Designing a minibinder against archease

The site on archease from a Euryarchaeota archaeon posed a mixed chemical problem. A helical stretch of the target presented the hydrophobic L62, the bare backbone of G66 and the aromatic Y70 among the charges of R63, E67 and E73. Nearby, a strand running from K112 to T115 offered backbone hydrogen bonds and led to another charge, R116. A binder had to cover the nonpolar surface while accommodating the polar groups around it.

Target sequence: MRYEEIEHTADVGIRAYGRDLDELFVNAAEGMFSLIADLSEVKPVGEIEVRLQGDDLPTLFLRWLGELLYIHETQRFLFSSFDVHVVGRSLEGHARGEAIDKDRHELKLVIKAVTRHGLTVDPEKGIAEVIFDI

Starting binder sequence: MEDLIKLMEKRLKDLLEDVKNGEVDRYPGFKAEDTEGLTQEEKKILLAFYHFEMDVREAVEKAQ

Co-folded model of the target and the binder:
């Protein structure tokens, strides 16, 4: 007799489009947070600054998303507006939003990790793709 | 500070197990229950530790 383990793995990802790296990074952040919450309900009244470095472009991209997720998780903050300036291996960015308000904000997905699975950051094609663990 | 140290110890244990198993292609986040008791200065320390985790995972990935 054989038994079968039913494992249900539902990873979710985004594909971001942009005319340059700055737009790709901004649109990816917006995409990630749109999975977490309805961004139309998030007022961009508070701002944080992010300064990052990475050894290569995919690493910088993951660090960008990872940093925003870290702040969301540890500060209980939602972001709905972003700007980014990428120079070489460095990023200077801002994210705007507000503290989570249980009465106004409906949280959708919990993202447990950002991953390198299928990760692409291709400014020549204007595409970035990332998969998240949920 | 004791809660921060315990959290970082758990994170390090998990990181080393992932490295041992070759599972370095993800960057795990944090649960609110694990961080809600930390001060802002402790969260700055934890962020530095999170960056260390990313550095280790990247280095192991490149070595494979």
């Amino acid at each position: 007799m054989r038994y079968e383990e039913i494992e249900h793995t539902a990873d979710v990802g985004i594909r971001a489009y942009g005319r340059d790296l700055d737009e790709l990074f901004v649109n990816a952040a917006e995409g990630m947070f749109s999975l977490i919450a309805d961004l139309s309900e998030v007022k961009p009244v508070g701002e944080i600054e992010v300064r990052l470095q990475g050894d290569d472009l995919p690493t910088l991209f993951l660090r960008w998303l990872g940093e925003l997720l870290y702040i969301h998780e540890t500060q209980r903050f939602l972001f709905s507006s972003f700007d980014v300036h990428v120079v070489g291996r460095s990023l200077e960015g801002h994210a705007r939003g507000e503290a989570i308000d249980k009465d106004r904000h409906e949280l959708k997905l919990v993202i447990k990790a950002v991953t390198r699975h299928g990760l692409t950051v291709d400014p020549e094609k204007g595409i970035a793709e990332v998969i998240f663990d949920i | 500070m004791e809660d921060l140290i315990k959290l970082m110890e758990k994170r390090l244990k998990d990181l080393l197990e992932d490295v041992k198993n070759g599972e370095v292609d993800r960057y795990p986040g944090f649960k609110a229950e694990d961080t809600e008791g930390l001060t802002q200065e402790e969260k700055k320390i934890l962020l530095a530790f999170y960056h260390f985790e990313m550095d280790v995972r990247e280095a192991v990935e490149k070595a494979q």

The 64-residue starting binder laid a short strand against the target's strand and its second helix against the helical surface. Each variant carried one edit to the baseline, meaning the best design up to that point. All structures and changes in binding described here were predicted by computation, and none was observed in an experiment.

1. The variant with M to F at position 54, modelled in complex with the target, was seemingly a stronger binder. From the binder's second helix, methionine had rested on the target's G66, whereas phenylalanine lay against L62 and R63. The binder's Y50 now covered G66, and its Y27 settled against R116. A broad ring plausibly suited the leucine and the hydrocarbon stem of the arginine. F54 entered the baseline.

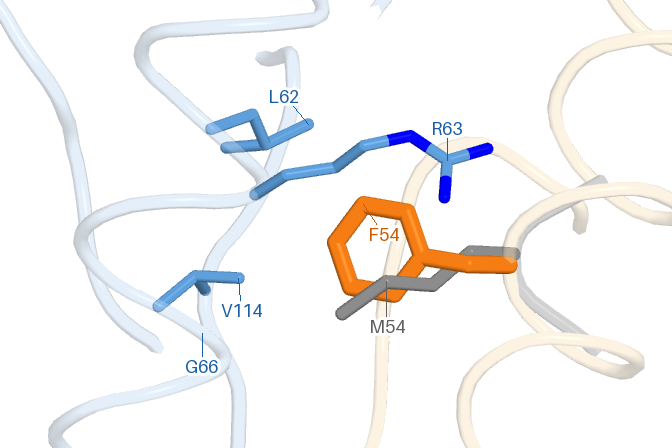
Close-up of M to F at position 54, with the old side chain gray, the new one orange and target residues L62, R63, G66 and V114 blue. In every panel, a dashed line is a polar contact in that particular model; some don't hold up in repeat predictions, and the text doesn't count them.

2. With R to H at position 26, predicted affinity was about the same as the baseline's. This arginine in the binder's strand had formed a salt bridge with the target's D133, while the shorter histidine only grazed that residue and the neighboring strand. The exchange apparently cost little, and R26 stayed.

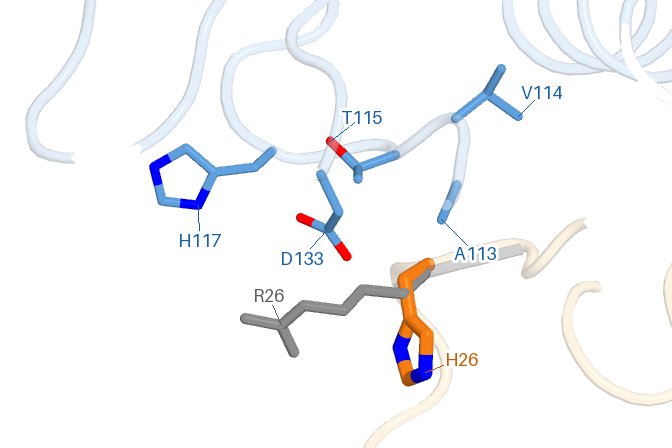
R to H at position 26, with target residues A113, V114, T115, H117 and D133.

3. Introducing F to I at position 54 sharply lowered the predicted affinity. Phenylalanine had covered the target's L62 and R63, but isoleucine scarcely reached R63 and left L62 behind. Hydrophobicity alone was evidently not enough, perhaps because a short, branched side chain could not span the gap. F54 was retained.

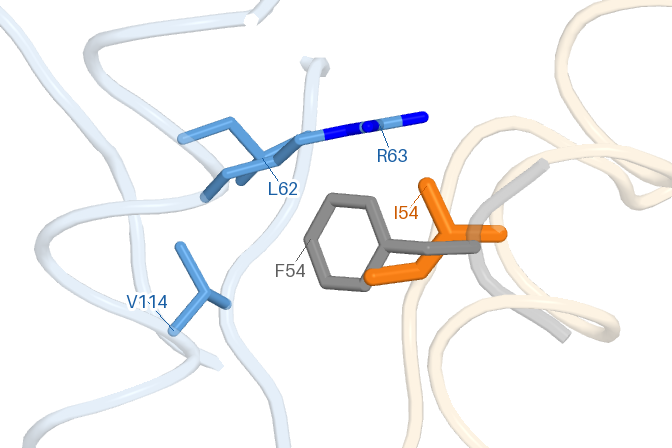
F to I at position 54, with target residues L62, R63 and V114.

4. P to V at position 28 left the binder, by prediction, holding the target much less tightly. Both residues merely brushed the target's K112 and A113, so their direct contacts did not explain the loss. A distant salt bridge between binder K62 and target D56 also disappeared. Proline restricts the backbone and may have held the binder's short strand in shape for pairing. It was kept.

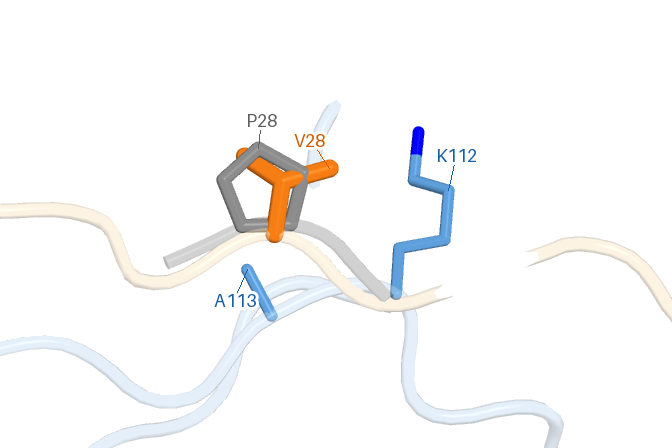
P to V at position 28, with target residues K112 and A113.

5. For Y to W at position 27, the prediction indicated a loss of affinity. Tyrosine in the binder's strand had touched the target's L62, V114 and R116 and hydrogen-bonded to R116. Tryptophan preserved the contact and backbone pairing with V114 but otherwise shifted to R63 and G66. Salt bridges also rearranged, with binder E58 and K62 losing theirs and E61 gaining one. The larger ring may have disturbed the surrounding fit, and Y27 remained.

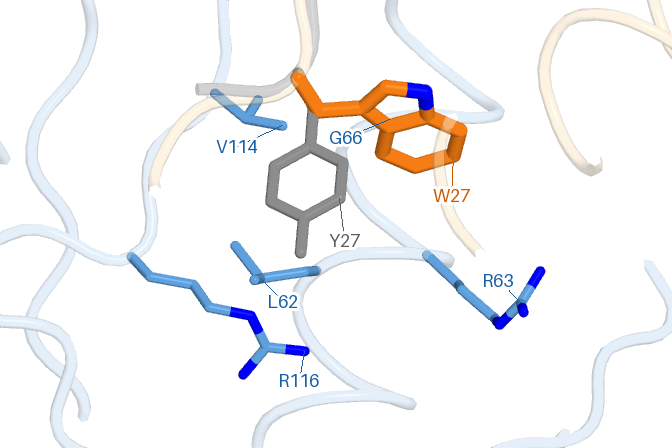
Y to W at position 27, with target residues L62, R63, G66, V114 and R116.

6. The computed effect of L to P at position 47 on binding was negative. Leucine had lain against the target's E67 and Y70, with a backbone hydrogen bond to Y70; proline retained only the packing on Y70. Binder T35, Q40 and K43 also lost interactions with the target's T74, Q75 and Y70, respectively. Proline lacks a backbone NH and probably distorted the second helix. The edit was discarded.

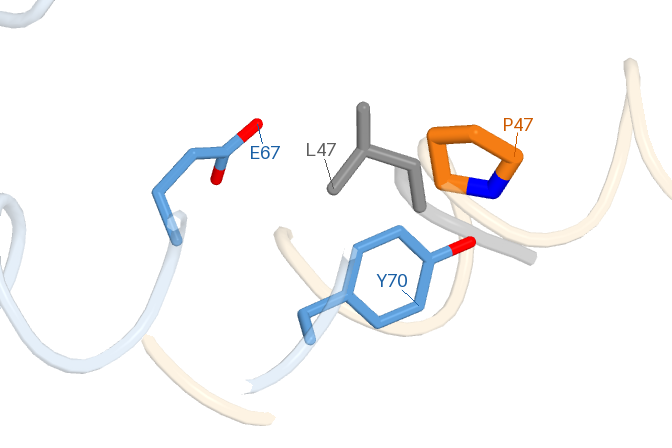
L to P at position 47, with target residues E67 and Y70.

7. The variant with E to R at position 61 was modelled as a stronger binder. Glutamate in the second helix had hardly touched the target's R116, whereas arginine lay against it despite their like charges. Binder F54 extended to the target's T59, while binder E58 and K62 lost salt bridges to R63 and D56. Arginines can stack through their flat guanidinium groups, which may have contributed, although the contacts did not settle the cause. R61 was carried forward.

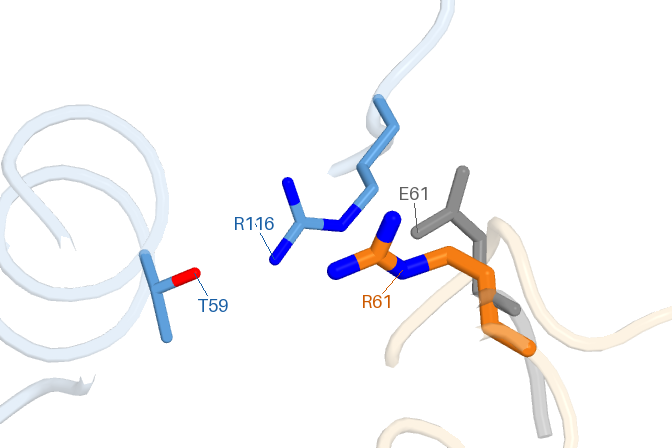
E to R at position 61, with target residues T59 and R116.

8. With F to P at position 30, predicted affinity was higher than the baseline's. Both residues rested on the target's Y70 from the loop after the binder's strand. The backbone hydrogen bond to target E73 passed from position 30 to binder A32, and binder L47 lost contact with E67. Proline may have steadied the loop in a suitable shape while still offering Y70 a nonpolar ring. P30 joined the baseline.

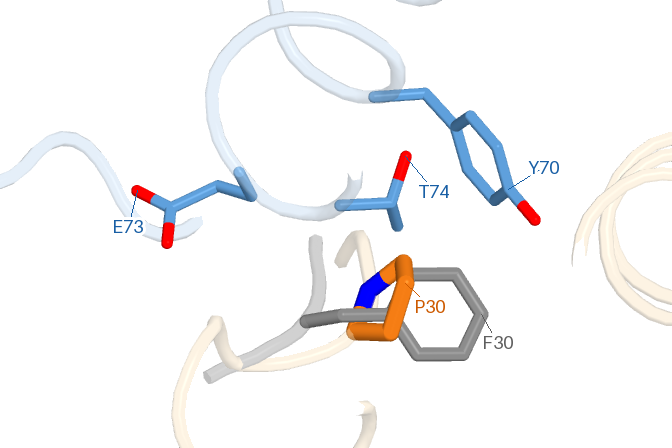
F to P at position 30, with target residues Y70, E73 and T74.

9. Introducing E to N at position 36 left the predicted affinity essentially unchanged. The glutamate in this binder loop had only skirted the target's R76, and asparagine formed a hydrogen bond to it. At an exposed edge, such a bond may do little more than replace one to water. The edit was not adopted.

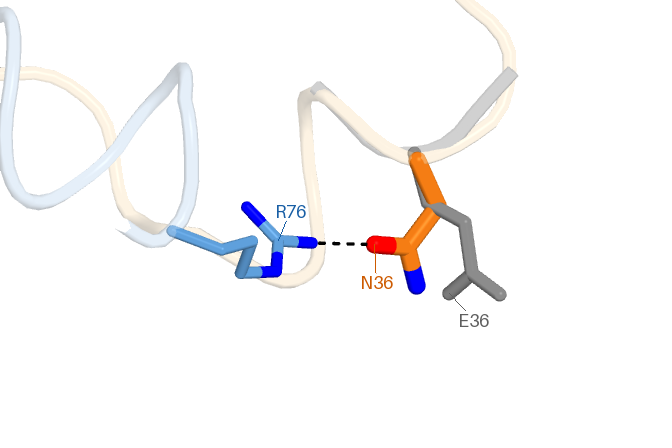
E to N at position 36, with target residue R76.

10. Y to I at position 27 left the binder holding the target about as tightly in the model. Isoleucine kept the packing and backbone pairing with the target's V114 but gave up L62 and R116. Elsewhere, new contacts included binder D25 against R116 and a hydrogen bond from binder Y50 to the backbone of G66. These may have compensated, and the position seemed to accept a smaller residue more readily than the bulky tryptophan. Y27 stayed.

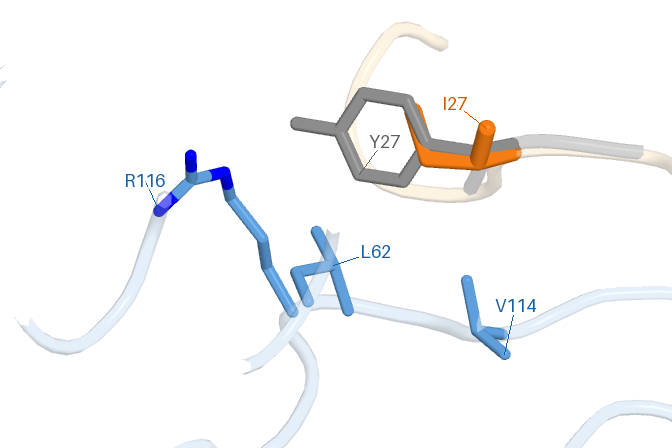
Y to I at position 27, with target residues L62, V114 and R116.

11. For L to Y at position 46, the calculation pointed to reduced affinity. Either residue in the second helix lay against the target's Y70. Although new contacts appeared elsewhere, binder A32 lost its backbone hydrogen bond to E73. The larger side chain may have nudged the loop that shared Y70, so L46 was retained.

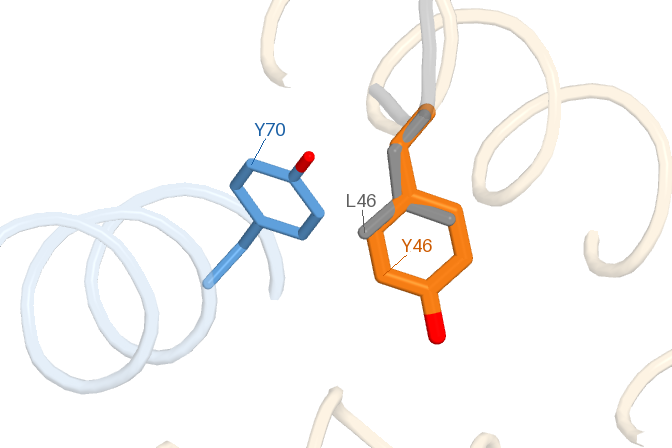
L to Y at position 46, with target residue Y70.

12. The predicted effect of D to E at position 25 on binding was neutral. Just before the binder's strand, both residues paired with the target's R116 backbone to backbone, an interaction available to either side chain. The longer glutamate also leaned on R116, to no evident benefit. The baseline kept D25.

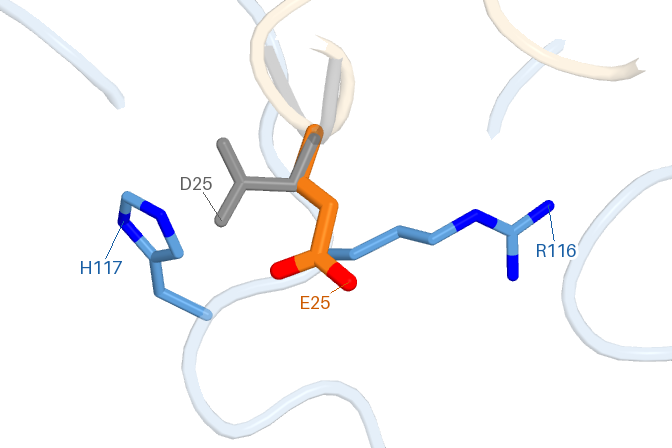
D to E at position 25, with target residues R116 and H117.

13. The variant with R to H at position 26, now modelled on the updated baseline, was seemingly no different as a binder. Histidine touched the target's T115, as arginine had, and replaced the salt bridge to D133 with a hydrogen bond. The charge pair thus appeared dispensable in both backgrounds. R26 again remained.

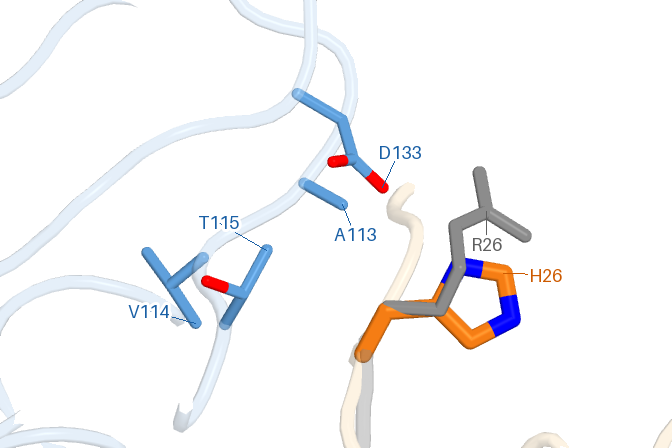
R to H at position 26, with target residues A113, V114, T115 and D133.

14. With F to M at position 54, predicted affinity fell far below the baseline's. Phenylalanine had spanned the target's T59, L62 and R63, while the restored methionine reached only R63. Binder Y27 lost its packing on R116, and Y50 left G66, reversing the gains that had accompanied the ring. F54 therefore seemed to support its neighbors as well as cover its own patch, and it was kept.

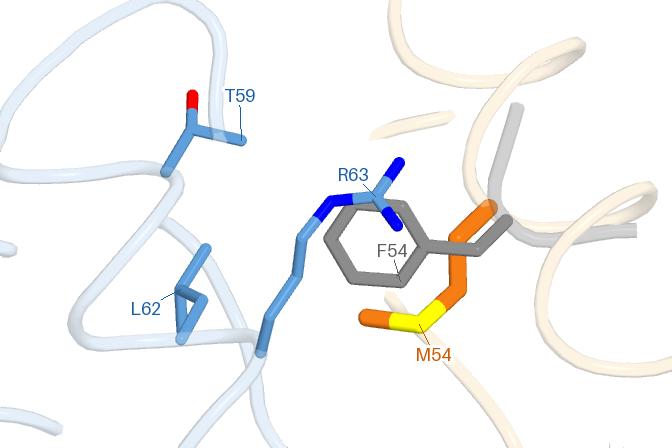
F to M at position 54, with target residues T59, L62 and R63.

15. Introducing D to Y at position 55 lowered the predicted affinity. The aspartate in the binder's second helix had formed a salt bridge with the target's R63, which tyrosine replaced with a hydrogen bond. Binder F54 also lost contact with L62, and Y50 with G66. Either the missing charge or the disturbed packing could have been responsible. The edit was rejected.

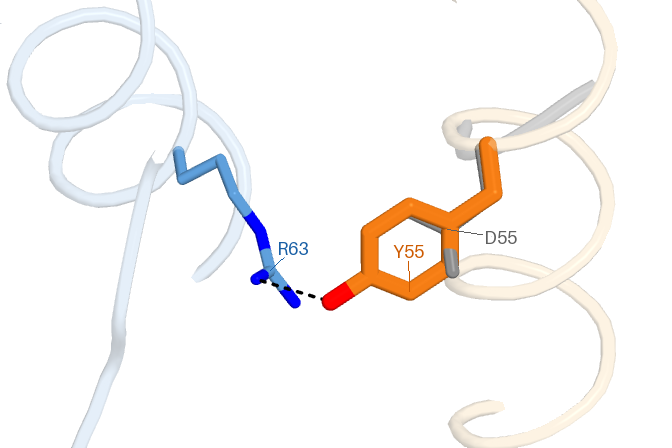
D to Y at position 55, with target residue R63.

16. A to G at position 32 left binding about as tight in the model. Alanine in the binder's loop had touched the target's E73 and made backbone hydrogen bonds to E73 and R76. Glycine preserved only the bond to E73, suggesting that the methyl group and the link to R76 added little. A32 stayed.

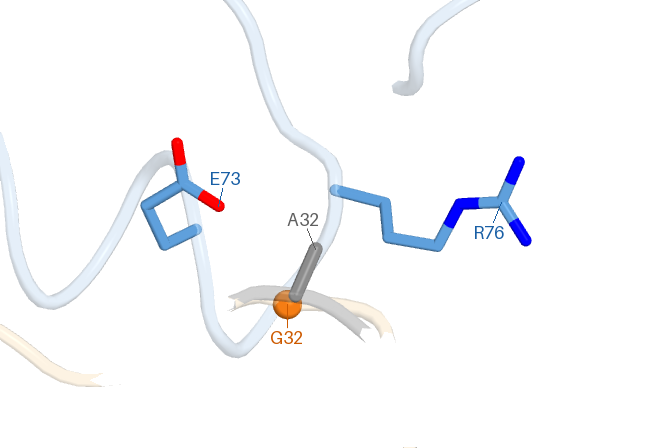
A to G at position 32, with target residues E73 and R76.

17. For R to Y at position 61, the prediction signalled a drop in affinity. Tyrosine still lay against the target's R116 and removed the like-charge pairing at this position. Binder K62 regained its salt bridge to D56 but came close to the positive R116. Simply touching R116 thus seemed insufficient, though the contacts left arginine's advantage over both glutamate and tyrosine unexplained. R61 was retained.

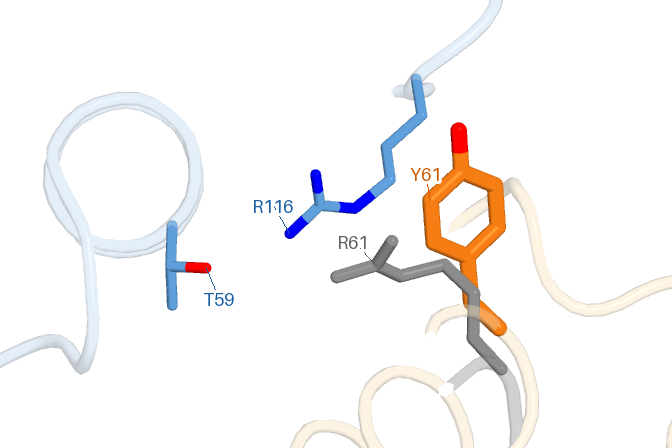
R to Y at position 61, with target residues T59 and R116.

18. The computed effect of E to D at position 33 on binding was neutral. Glutamate in the binder's loop had made only glancing contact with the target's R76, whereas aspartate formed a salt bridge. As at position 36, the cost of displacing water may have offset the new interaction. The baseline was unchanged.

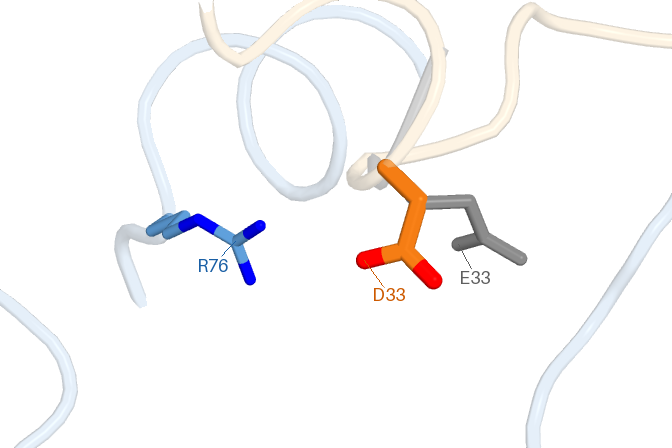
E to D at position 33, with target residue R76.

The best design carried M to F at position 54, E to R at position 61 and F to P at position 30. Its predicted binding was far better than that of the starting binder, and its interface was modelled with confidence.

Final binder sequence: MEDLIKLMEKRLKDLLEDVKNGEVDRYPGPKAEDTEGLTQEEKKILLAFYHFEFDVREAVRKAQ

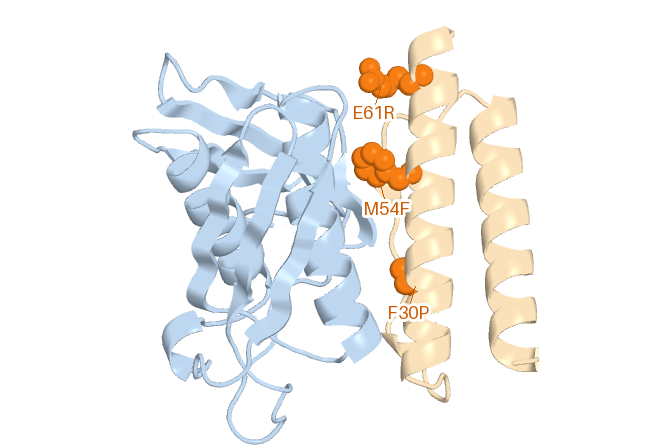
The whole final complex, with the target pale blue, the binder pale orange and side chains that differ from the start shown as orange spheres.

Against this target, the predictions favored an aromatic ring at binder position 54, spanning the target's T59, L62 and R63, over either methionine or isoleucine. Beside it, they favored aspartate at 55, paired with R63, and farther along the helix arginine at 61, against R116. The target's Y70 was best met by binder P30, L46 and L47, with Y50 bridging to G66, although Y50 itself was never varied. Along the target's strand, the final model relied on backbone bonds from binder positions 25, 27 and 29, with tyrosine or isoleucine acceptable at 27 and proline preferred at 28.

The predictions offered no clear reward for extra polar bonds to the target's R76 or for the salt bridge to D133. They argued against proline at binder position 47, valine at 28, and the bulk of tryptophan at 27 or tyrosine at 46 and 55. Overall, they favored close nonpolar packing on the target's helical surface, supported by a regular binder helix and a restrained strand and loop.